The binder, an antibody Fv, covered a patch of short helices and flanking loops on Kbp, a bacterial potassium binding protein. This surface mixed acidic and basic side chains with amides, a tyrosine and a methionine. All structures and binding outcomes described here came from a predictive model, and none was measured in an assay.

Target: MSNEEGIAGGAGMEGAAGGAGKTERTYVVQSGDTLSKIAKQYYGDANKYMDIFNANKDKLSDPDKIQVGQELIIP

Starting design: VH: EVQLVQSGAEVKKPGSSVKVSCKASGYTFTNSFIHWVRQAPGQGLEWIGYILTDDGDAKYAQKFQGRVTLTSDKSTSTAYMELSSLRSEDTAVYYCARQSMSIPGFLVWGQGTTVTVSS VL: DIQMTQSPSSLSASVGDRVTITCRASEHVRNYLSWYQQKPGKVPKLLIYNADTLQEGVPSRFSGSGSGTDFTLTISSLQPEDVATYYCQHIFRTPQTFGQGTRLEIK

This is the structural model for those sequences.
Amino acid sequence: MSNEEGIAGGAGMEGAAGGAGKTERTYVVQSGDTLSKIAKQYYGDANKYMDIFNANKDKLSDPDKIQVGQELIIP
Amino acid sequence: EVQLVQSGAEVKKPGSSVKVSCKASGYTFTNSFIHWVRQAPGQGLEWIGYILTDDGDAKYAQKFQGRVTLTSDKSTSTAYMELSSLRSEDTAVYYCARQSMSIPGFLVWGQGTTVTVSS
Amino acid sequence: DIQMTQSPSSLSASVGDRVTITCRASEHVRNYLSWYQQKPGKVPKLLIYNADTLQEGVPSRFSGSGSGTDFTLTISSLQPEDVATYYCQHIFRTPQTFGQGTRLEIK
Repeated sequence: MSNEEGIAGGAGMEGAAGGAGKTERTYVVQSGDTLSKIAKQYYGDANKYMDIFNANKDKLSDPDKIQVGQELIIP
Repeated sequence: EVQLVQSGAEVKKPGSSVKVSCKASGYTFTNSFIHWVRQAPGQGLEWIGYILTDDGDAKYAQKFQGRVTLTSDKSTSTAYMELSSLRSEDTAVYYCARQSMSIPGFLVWGQGTTVTVSS
Repeated sequence: DIQMTQSPSSLSASVGDRVTITCRASEHVRNYLSWYQQKPGKVPKLLIYNADTLQEGVPSRFSGSGSGTDFTLTISSLQPEDVATYYCQHIFRTPQTFGQGTRLEIK
């Protein structure tokens, strides 16, 4: 019995049904930020910037081009 | 065009240290990763670590933790790798390589620095 | 650490052949996978990033596919200048390990 329903195993779900959307946190870009610095802040690994970029492709076309005041999803 | 130019070949005795430089030109040095990779004769590529040029944060492969130090100097656009307590197994070509934010791969490589460790 | 295992370790093929090299990651790396070509005496050259995006200036006979743990580099019609060793690499997290390499020769 290595499975635990609704609790462990990559599922961050609440309750028996799971089902709720994942909690999303956000970050508003500050002066001097880069996606790599933001990733280091949230993940301890600057190379995780790609996860942030991929979560925000509706706003970002280039991971080098973020703007102060942009609100980014931090997955 | 971005270029990475490395320091010249080194011949070292076991137990000593080597410091290899990697000078960037043709673009902004900051906001990128400088990775270090080595290749022993006839062998594959081995990742050593990176330094983030914005703040000097460095990460290392476990194998090299404690023997390697990565630093950078923004004023000269130069990254450095120092490897201490050299052994014959450290004989290799050492490369620096740049990963930009836009292209998540090692697009630009230095020409390599041959380090030979022999008595 | 995530291990990257390439197959085959070496191969010989004829000009015009379709060549396939595989790379397997020991853990899921999404599509954060690159392929490099290294010709004898030369520095490595980036061919593919994000698993399937062809780097500018790389011939269109090269392509990449896969995601997660299983990735493939394909050369649709082998040319004499493709003699090289090919490496995959993930950049999903530290350490950003390479595969052991695949040596490709013309027979």

Binder residues are marked HC (heavy chain) or LC (light chain), and unmarked residues are the target's. Numbering is sequential along each chain, not by an antibody scheme.

At the start, HC F33 lay against A46, N47 and Y49, while HC M101 reached L35, S36, Y49, P63 and D64. HC P104, LC Y32 and LC I91 gathered around M50. Salt bridges joined HC D55 to K40 and LC R30 to D51.

## Step 1: HC 102

HC S102→A, in CDR-H3, left predicted affinity essentially unchanged. The serine had only grazed the loop of D62, P63 and D64, and alanine grazed P63 alone. The hydroxyl apparently contributed little, and the starting design was kept.

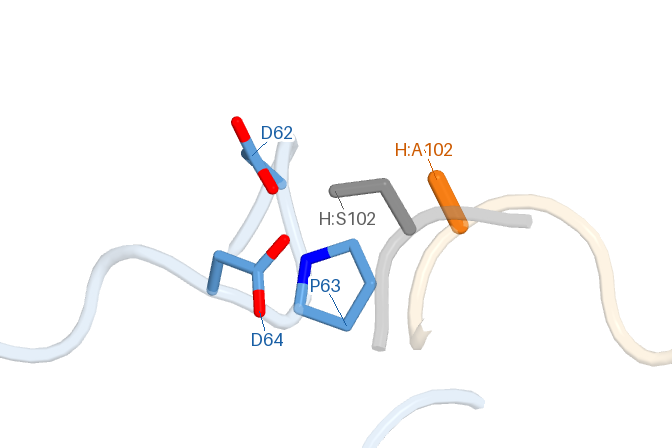
HC S102→A beside D62, P63 and D64, with the old side chain gray, the new one orange and target residues blue. Throughout, dashed lines are the polar contacts of just the one model drawn; the description keeps to bonds found in a majority of the models.

## Step 2: LC 32

LC Y32→I, in CDR-L1, underperformed in silico. The tyrosine had packed against M50 and D51 and hydrogen-bonded to D51 and N54, whereas the variant could not be placed confidently. Isoleucine offers neither a broad ring nor a hydroxyl, which probably explained the loss.

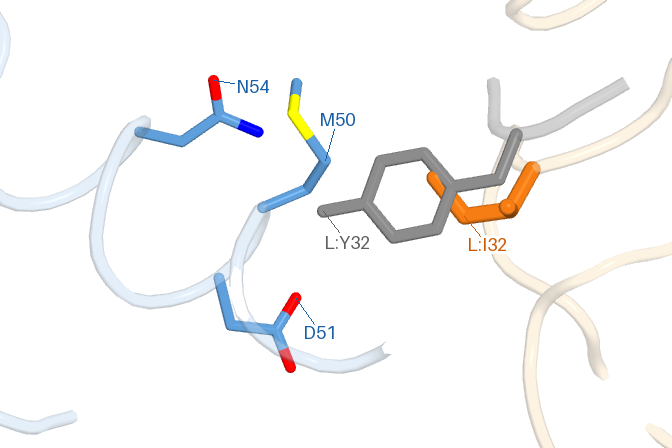
LC Y32→I with M50, D51 and N54.

## Step 3: HC 33, 55 and 104

With HC F33→I, HC D55→E and HC P104→W, predicted affinity was far lower. No reliable complex emerged. The substitutions removed the CDR-H1 ring lying on Y49, lengthened the CDR-H2 acid paired with K40, and put a bulky indole where a compact CDR-H3 proline had met M50. Any of them could have spoiled the fit.

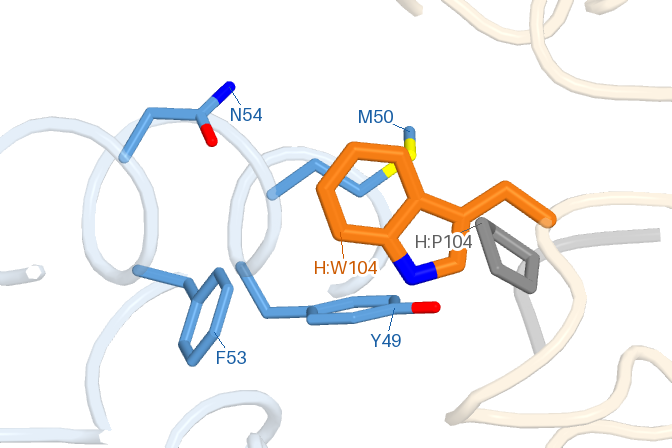
HC P104→W with Y49, M50, F53 and N54.

## Step 4: HC 33 and 101, LC 32

HC F33→L, HC M101→F and LC Y32→R made binding much less likely, by the model. The binding mode became uncertain. Two aromatic contacts had been altered, and the flexible CDR-H3 methionine spanning Y49 and P63 had become a rigid ring. Their separate costs could not be distinguished.

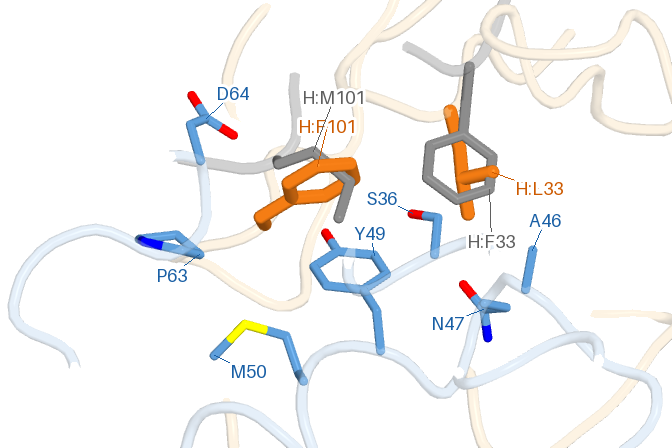
HC M101→F and HC F33→L with S36, A46, N47, Y49, M50, P63 and D64.

## Step 5: HC 57

Predicted affinity was lower after HC D57→L, in CDR-H2. The aspartate had rested against K40, and the leucine variant had no dependable pose. Leucine is similar in size but uncharged, suggesting that the carboxylate mattered beside this lysine.

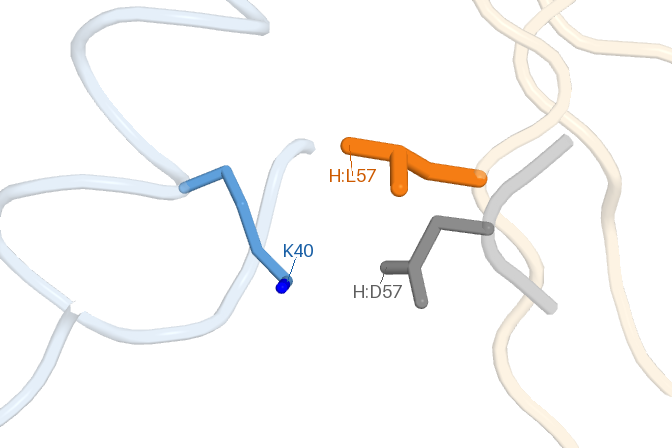
HC D57→L beside K40.

## Step 6: HC 33, 54, 57 and 102

The combination of HC F33→Q, HC D54→N, HC D57→N and HC S102→G underperformed badly in silico. The model found no convincing placement. The acids facing K37 and K40 had become neutral amides, the ring on Y49 was gone, and glycine may have loosened CDR-H3. Lost charge and lost packing were both plausible causes.

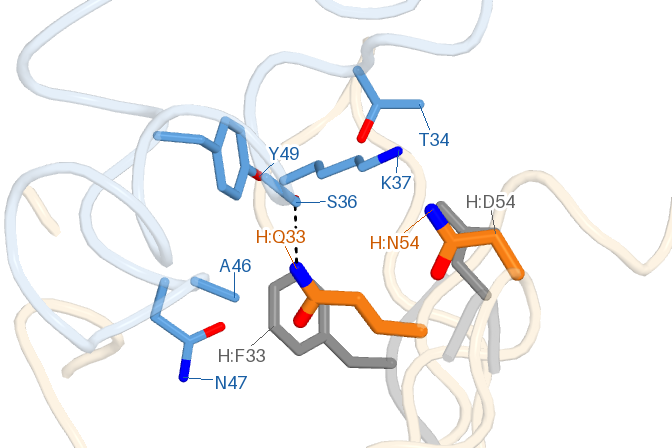
HC F33→Q and HC D54→N with T34, S36, K37, A46, N47 and Y49.

## Step 7: HC 50, 57 and 102

A variant carrying HC Y50→R, HC D57→G and HC S102→T was far less likely to bind, by the model. Its contacts could not be established. HC Y50, in CDR-H2, had only brushed D45, A46 and N47, and HC S102 had also been peripheral. Adding a positive charge while deleting the acid beside K40 may have made CDR-H2 a poorer match for the target's lysines.

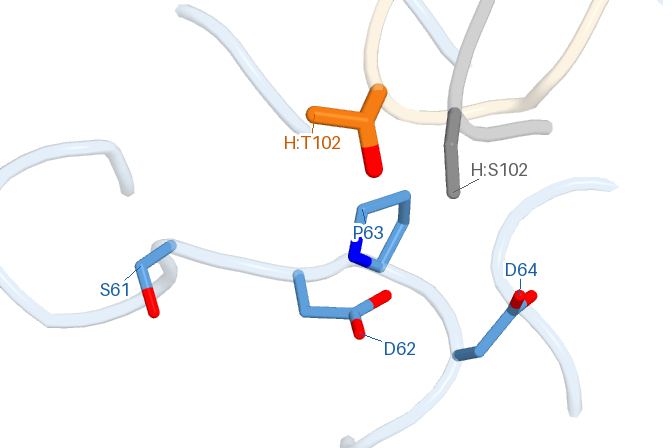
HC S102→T with S61, D62, P63 and D64.

## Step 8: LC 93

LC R93→H, in CDR-L3, outperformed the starting design in silico. Arginine had made only glancing contact with D45 and K48, but histidine packed against K48. That closer fit may have outweighed the loss of packing between LC I91 and M50. This variant became the best design so far.

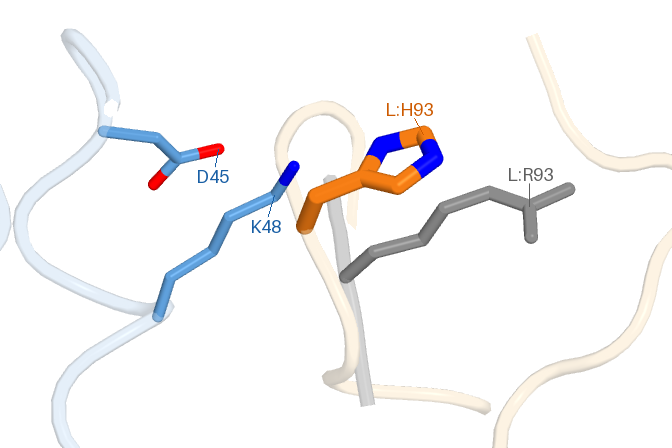
LC R93→H with D45 and K48.

## Step 9: HC 50, 100 and 104, LC 91

HC Y50→P, HC S100→V, HC P104→R and LC I91→A together gave much lower predicted affinity. The complex could not be modelled with confidence. A charged side chain had replaced the nonpolar contact with M50, and proline may have distorted the backbone at HC 50. HC S100 had merely skimmed Y49, while LC I91 had bonded to N47 through its backbone, which alanine could in principle also do.

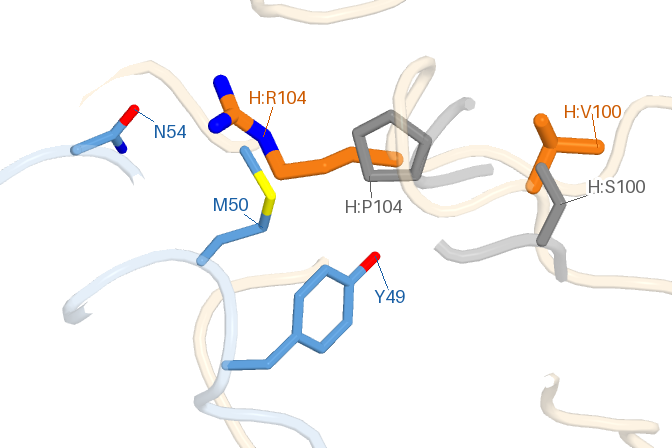
HC P104→R and HC S100→V with Y49, M50 and N54.

## Step 10: HC 102, LC 29, 91 and 92

Predicted affinity was higher with HC S102→R, LC V29→I, LC I91→A and LC F92→G. The long, positive arginine formed a salt bridge with D62, in the acidic loop that serine had hardly reached. This was an appealing explanation, though it was not tested alone.

LC 29 made no steady contact before or after. The trimmed CDR-L3 residues touched the region of N47 and M50 only lightly, and the LC 91 backbone bond to N47 disappeared, as did HC L52's packing on S36. All four substitutions were carried forward.

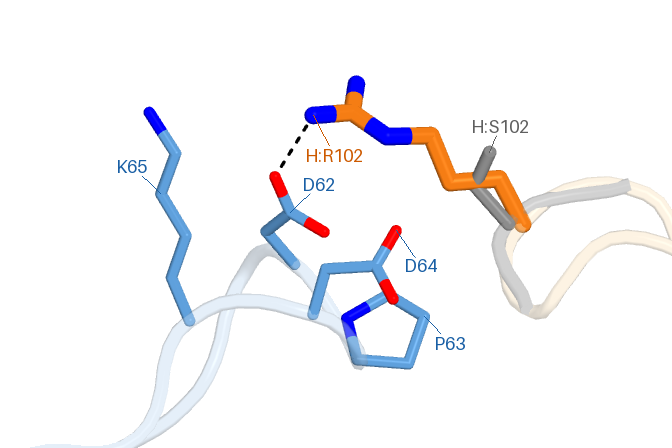
HC S102→R with D62, P63, D64 and K65.

## Step 11: HC 99, LC 93 and 94

HC Q99→V, LC H93→R and LC T94→K greatly underperformed the best design so far in silico. No trustworthy pose remained. HC Q99, in CDR-H3, had hydrogen-bonded to N47, LC H93 had packed on K48, and LC T94 had bonded to D45 through both backbone and side chain. Although lysine complements an acid in charge, it may have been too long to replace that short hydroxyl contact.

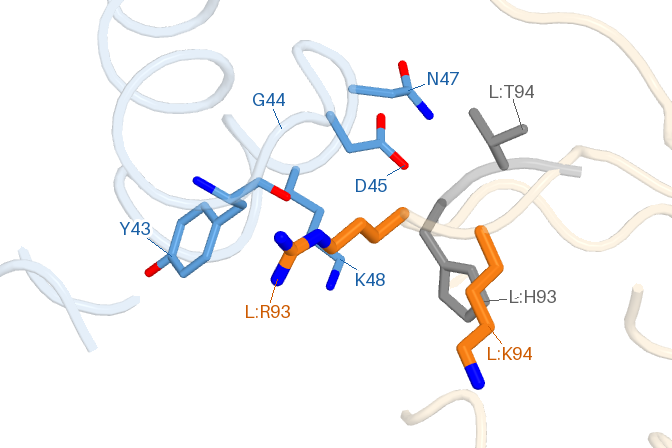
LC H93→R and LC T94→K, laid onto the earlier design's pose, with Y43, G44, D45, N47 and K48.

## Step 12: HC 57 and 99, LC 93

By the model, binding was less likely after HC D57→K, HC Q99→M and LC H93→G. Lysine still lay against K40, but the salt bridge that HC D57 had by then formed gave way to like charges, a probable cost. Methionine lost the hydrogen bond to N47, and glycine traded packing on K48 for a backbone bond to N47. HC Y50 gained contacts with A46 and N47, but the earlier design was kept.

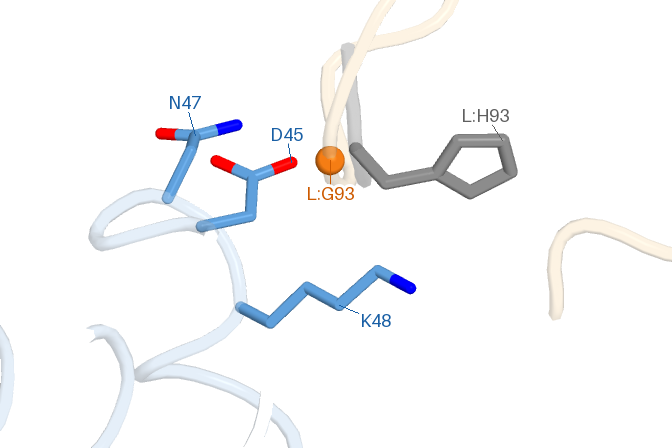
LC H93→G with D45, N47 and K48.

## Step 13: HC 100, 102 and 104

HC S100→V, HC R102→M and HC P104→F lowered predicted affinity. Methionine packed against F53, D62 and P63, and phenylalanine against Y49 and M50. However, the salt bridge to D62 and the HC 100 backbone bond to Y49 vanished, and HC M101 withdrew from S36 and P63. The added nonpolar contact apparently did not compensate, even with a new salt bridge from HC D54 to K37.

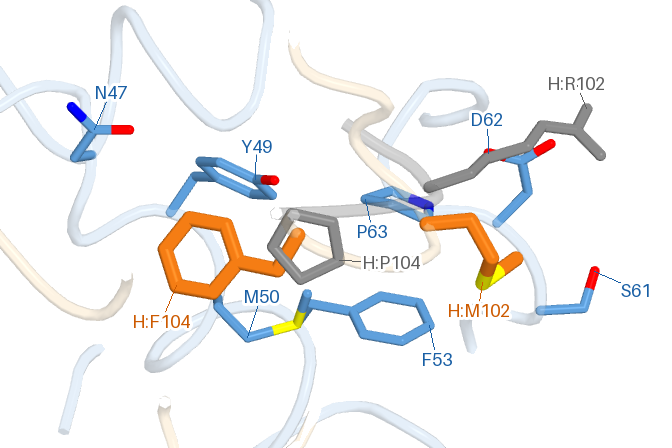
HC R102→M and HC P104→F with Y49, M50, F53, D62 and P63.

## Step 14: HC 99, LC 93 and 94

The set HC Q99→M, LC H93→R and LC T94→S outperformed the best design so far in silico. Serine kept both bonds to D45 and added one to N47, which HC 99 no longer bonded. The restored arginine now packed on K48, so that contact did not require histidine.

HC Y50 packed on A46 and bonded to its backbone, and HC F33 reached S36, while bonds from HC N31 to D64 and HC S100 to Y49 were lost. The improvement could not be assigned to one substitution, and all three were retained.

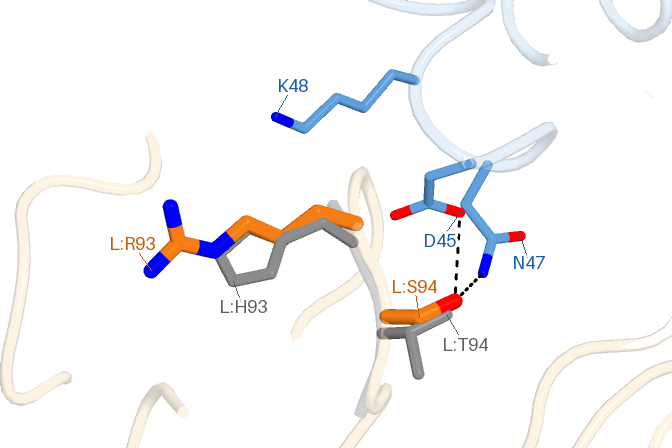
LC H93→R and LC T94→S with D45, N47 and K48.

## Step 15: HC 32, 52 and 100

HC S32→D, HC L52→V and HC S100→P made binding more likely, by the model. Their own contacts did not explain why. HC 32, in CDR-H1, stayed clear of the target, valine loosened the contact that leucine had regained with S36, and proline skimmed Y49 as serine had.

Proline may have stiffened CDR-H3. Elsewhere, HC D54 formed a salt bridge with K37 and HC N31 packed on T34, while HC M101 left L35 and S36. This became the best design so far.

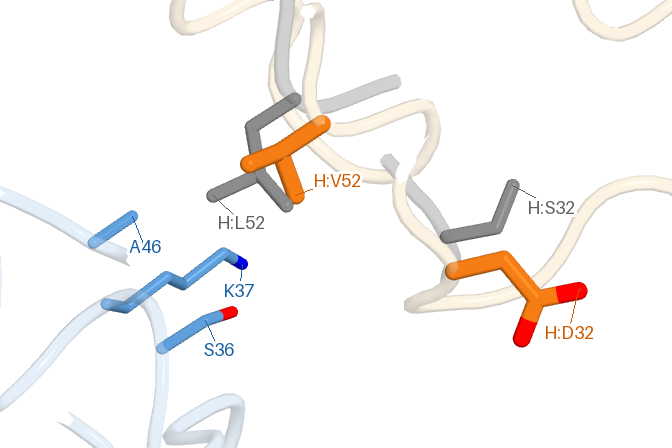
HC L52→V and HC S32→D with S36, K37 and A46.

## Step 16: HC 54 and 106, LC 96

Predicted affinity held about level with HC D54→K, HC F106→M and LC Q96→L. Lysine gave up the salt bridge to K37 and only brushed T34. In CDR-L3, leucine replaced a hydrogen bond to N47 with packing, while HC 106, in CDR-H3, made no steady contact in either form. Renewed contacts from HC M101 to L35 and S36, and from HC R102 to D62, may have offset the losses. The set was not adopted.

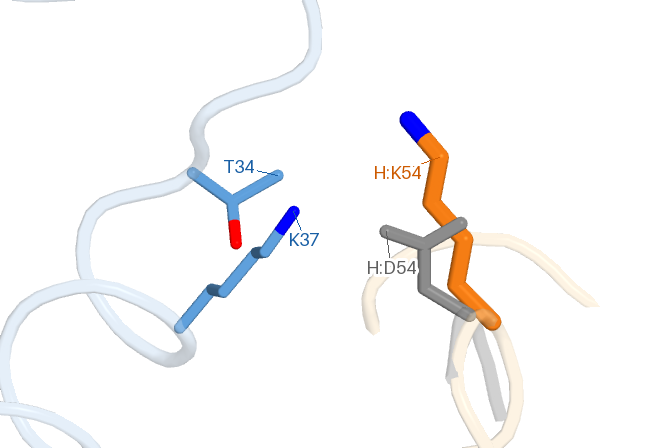
HC D54→K, as part of the combined variant, with T34 and K37.

## Step 17: HC 54

HC D54→K alone performed about as well in silico as the best design so far. The bridge to K37 again disappeared, along with HC D55's contact there, LC Y32's packing on D51 and LC Q96's bond to N47. Only HC M101 gained a contact, with S36. The bridge thus seemed dispensable, perhaps because water competes well for exposed charges. The aspartate was kept.

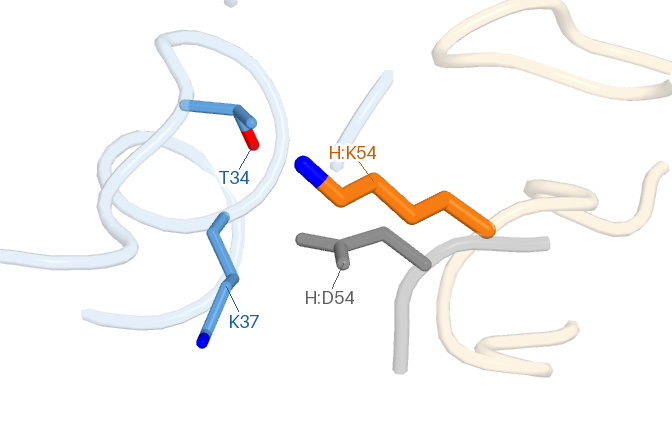
HC D54→K on its own, with T34 and K37.

## The resulting design

The best design overall came from step 15. It had a confidently modelled interface and far higher predicted affinity than the start. It carried HC S32→D, HC L52→V, HC Q99→M, HC S100→P and HC S102→R, together with LC V29→I, LC I91→A, LC F92→G and LC T94→S.

Final design: VH: EVQLVQSGAEVKKPGSSVKVSCKASGYTFTNDFIHWVRQAPGQGLEWIGYIVTDDGDAKYAQKFQGRVTLTSDKSTSTAYMELSSLRSEDTAVYYCARMPMRIPGFLVWGQGTTVTVSS VL: DIQMTQSPSSLSASVGDRVTITCRASEHIRNYLSWYQQKPGKVPKLLIYNADTLQEGVPSRFSGSGSGTDFTLTISSLQPEDVATYYCQHAGRSPQTFGQGTRLEIK

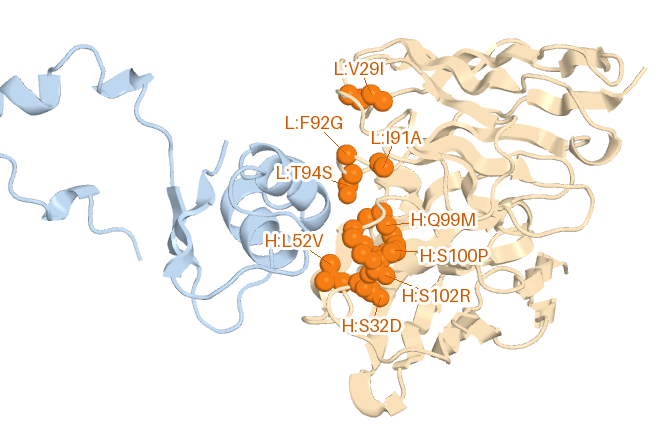
The whole final complex, with the target pale blue, the binder pale orange and side chains that differ from the start as orange spheres.

## What the target asked of a binder

The predictions favored aromatic and nonpolar cover over the centre of the site: rings at HC F33 and HC Y50 against A46 and N47, flexible HC M101 across Y49 and P63, and compact HC P104 on M50. Every variant altering these underperformed, though always with other substitutions present. The evidence was more direct for LC Y32, whose ring and hydroxyl served M50, D51 and N54, beside the bridge from LC R30 to D51.

Around this centre, the predictions favored an acid at HC 57 facing K40 and an arginine at HC 102 facing the acidic loop, where it finally paired with D64. They also favored a small hydroxyl at LC 94 for D45 and N47, and a side chain at LC 93 able to pack on K48. HC 54 tolerated charge reversal despite its salt bridge.

The changes to avoid, by the model, were removing the acid at HC 57, stripping the central aromatic rings, and putting bulk at HC 104 or a long basic side chain at LC 94, with the last two inferred only from combined substitutions.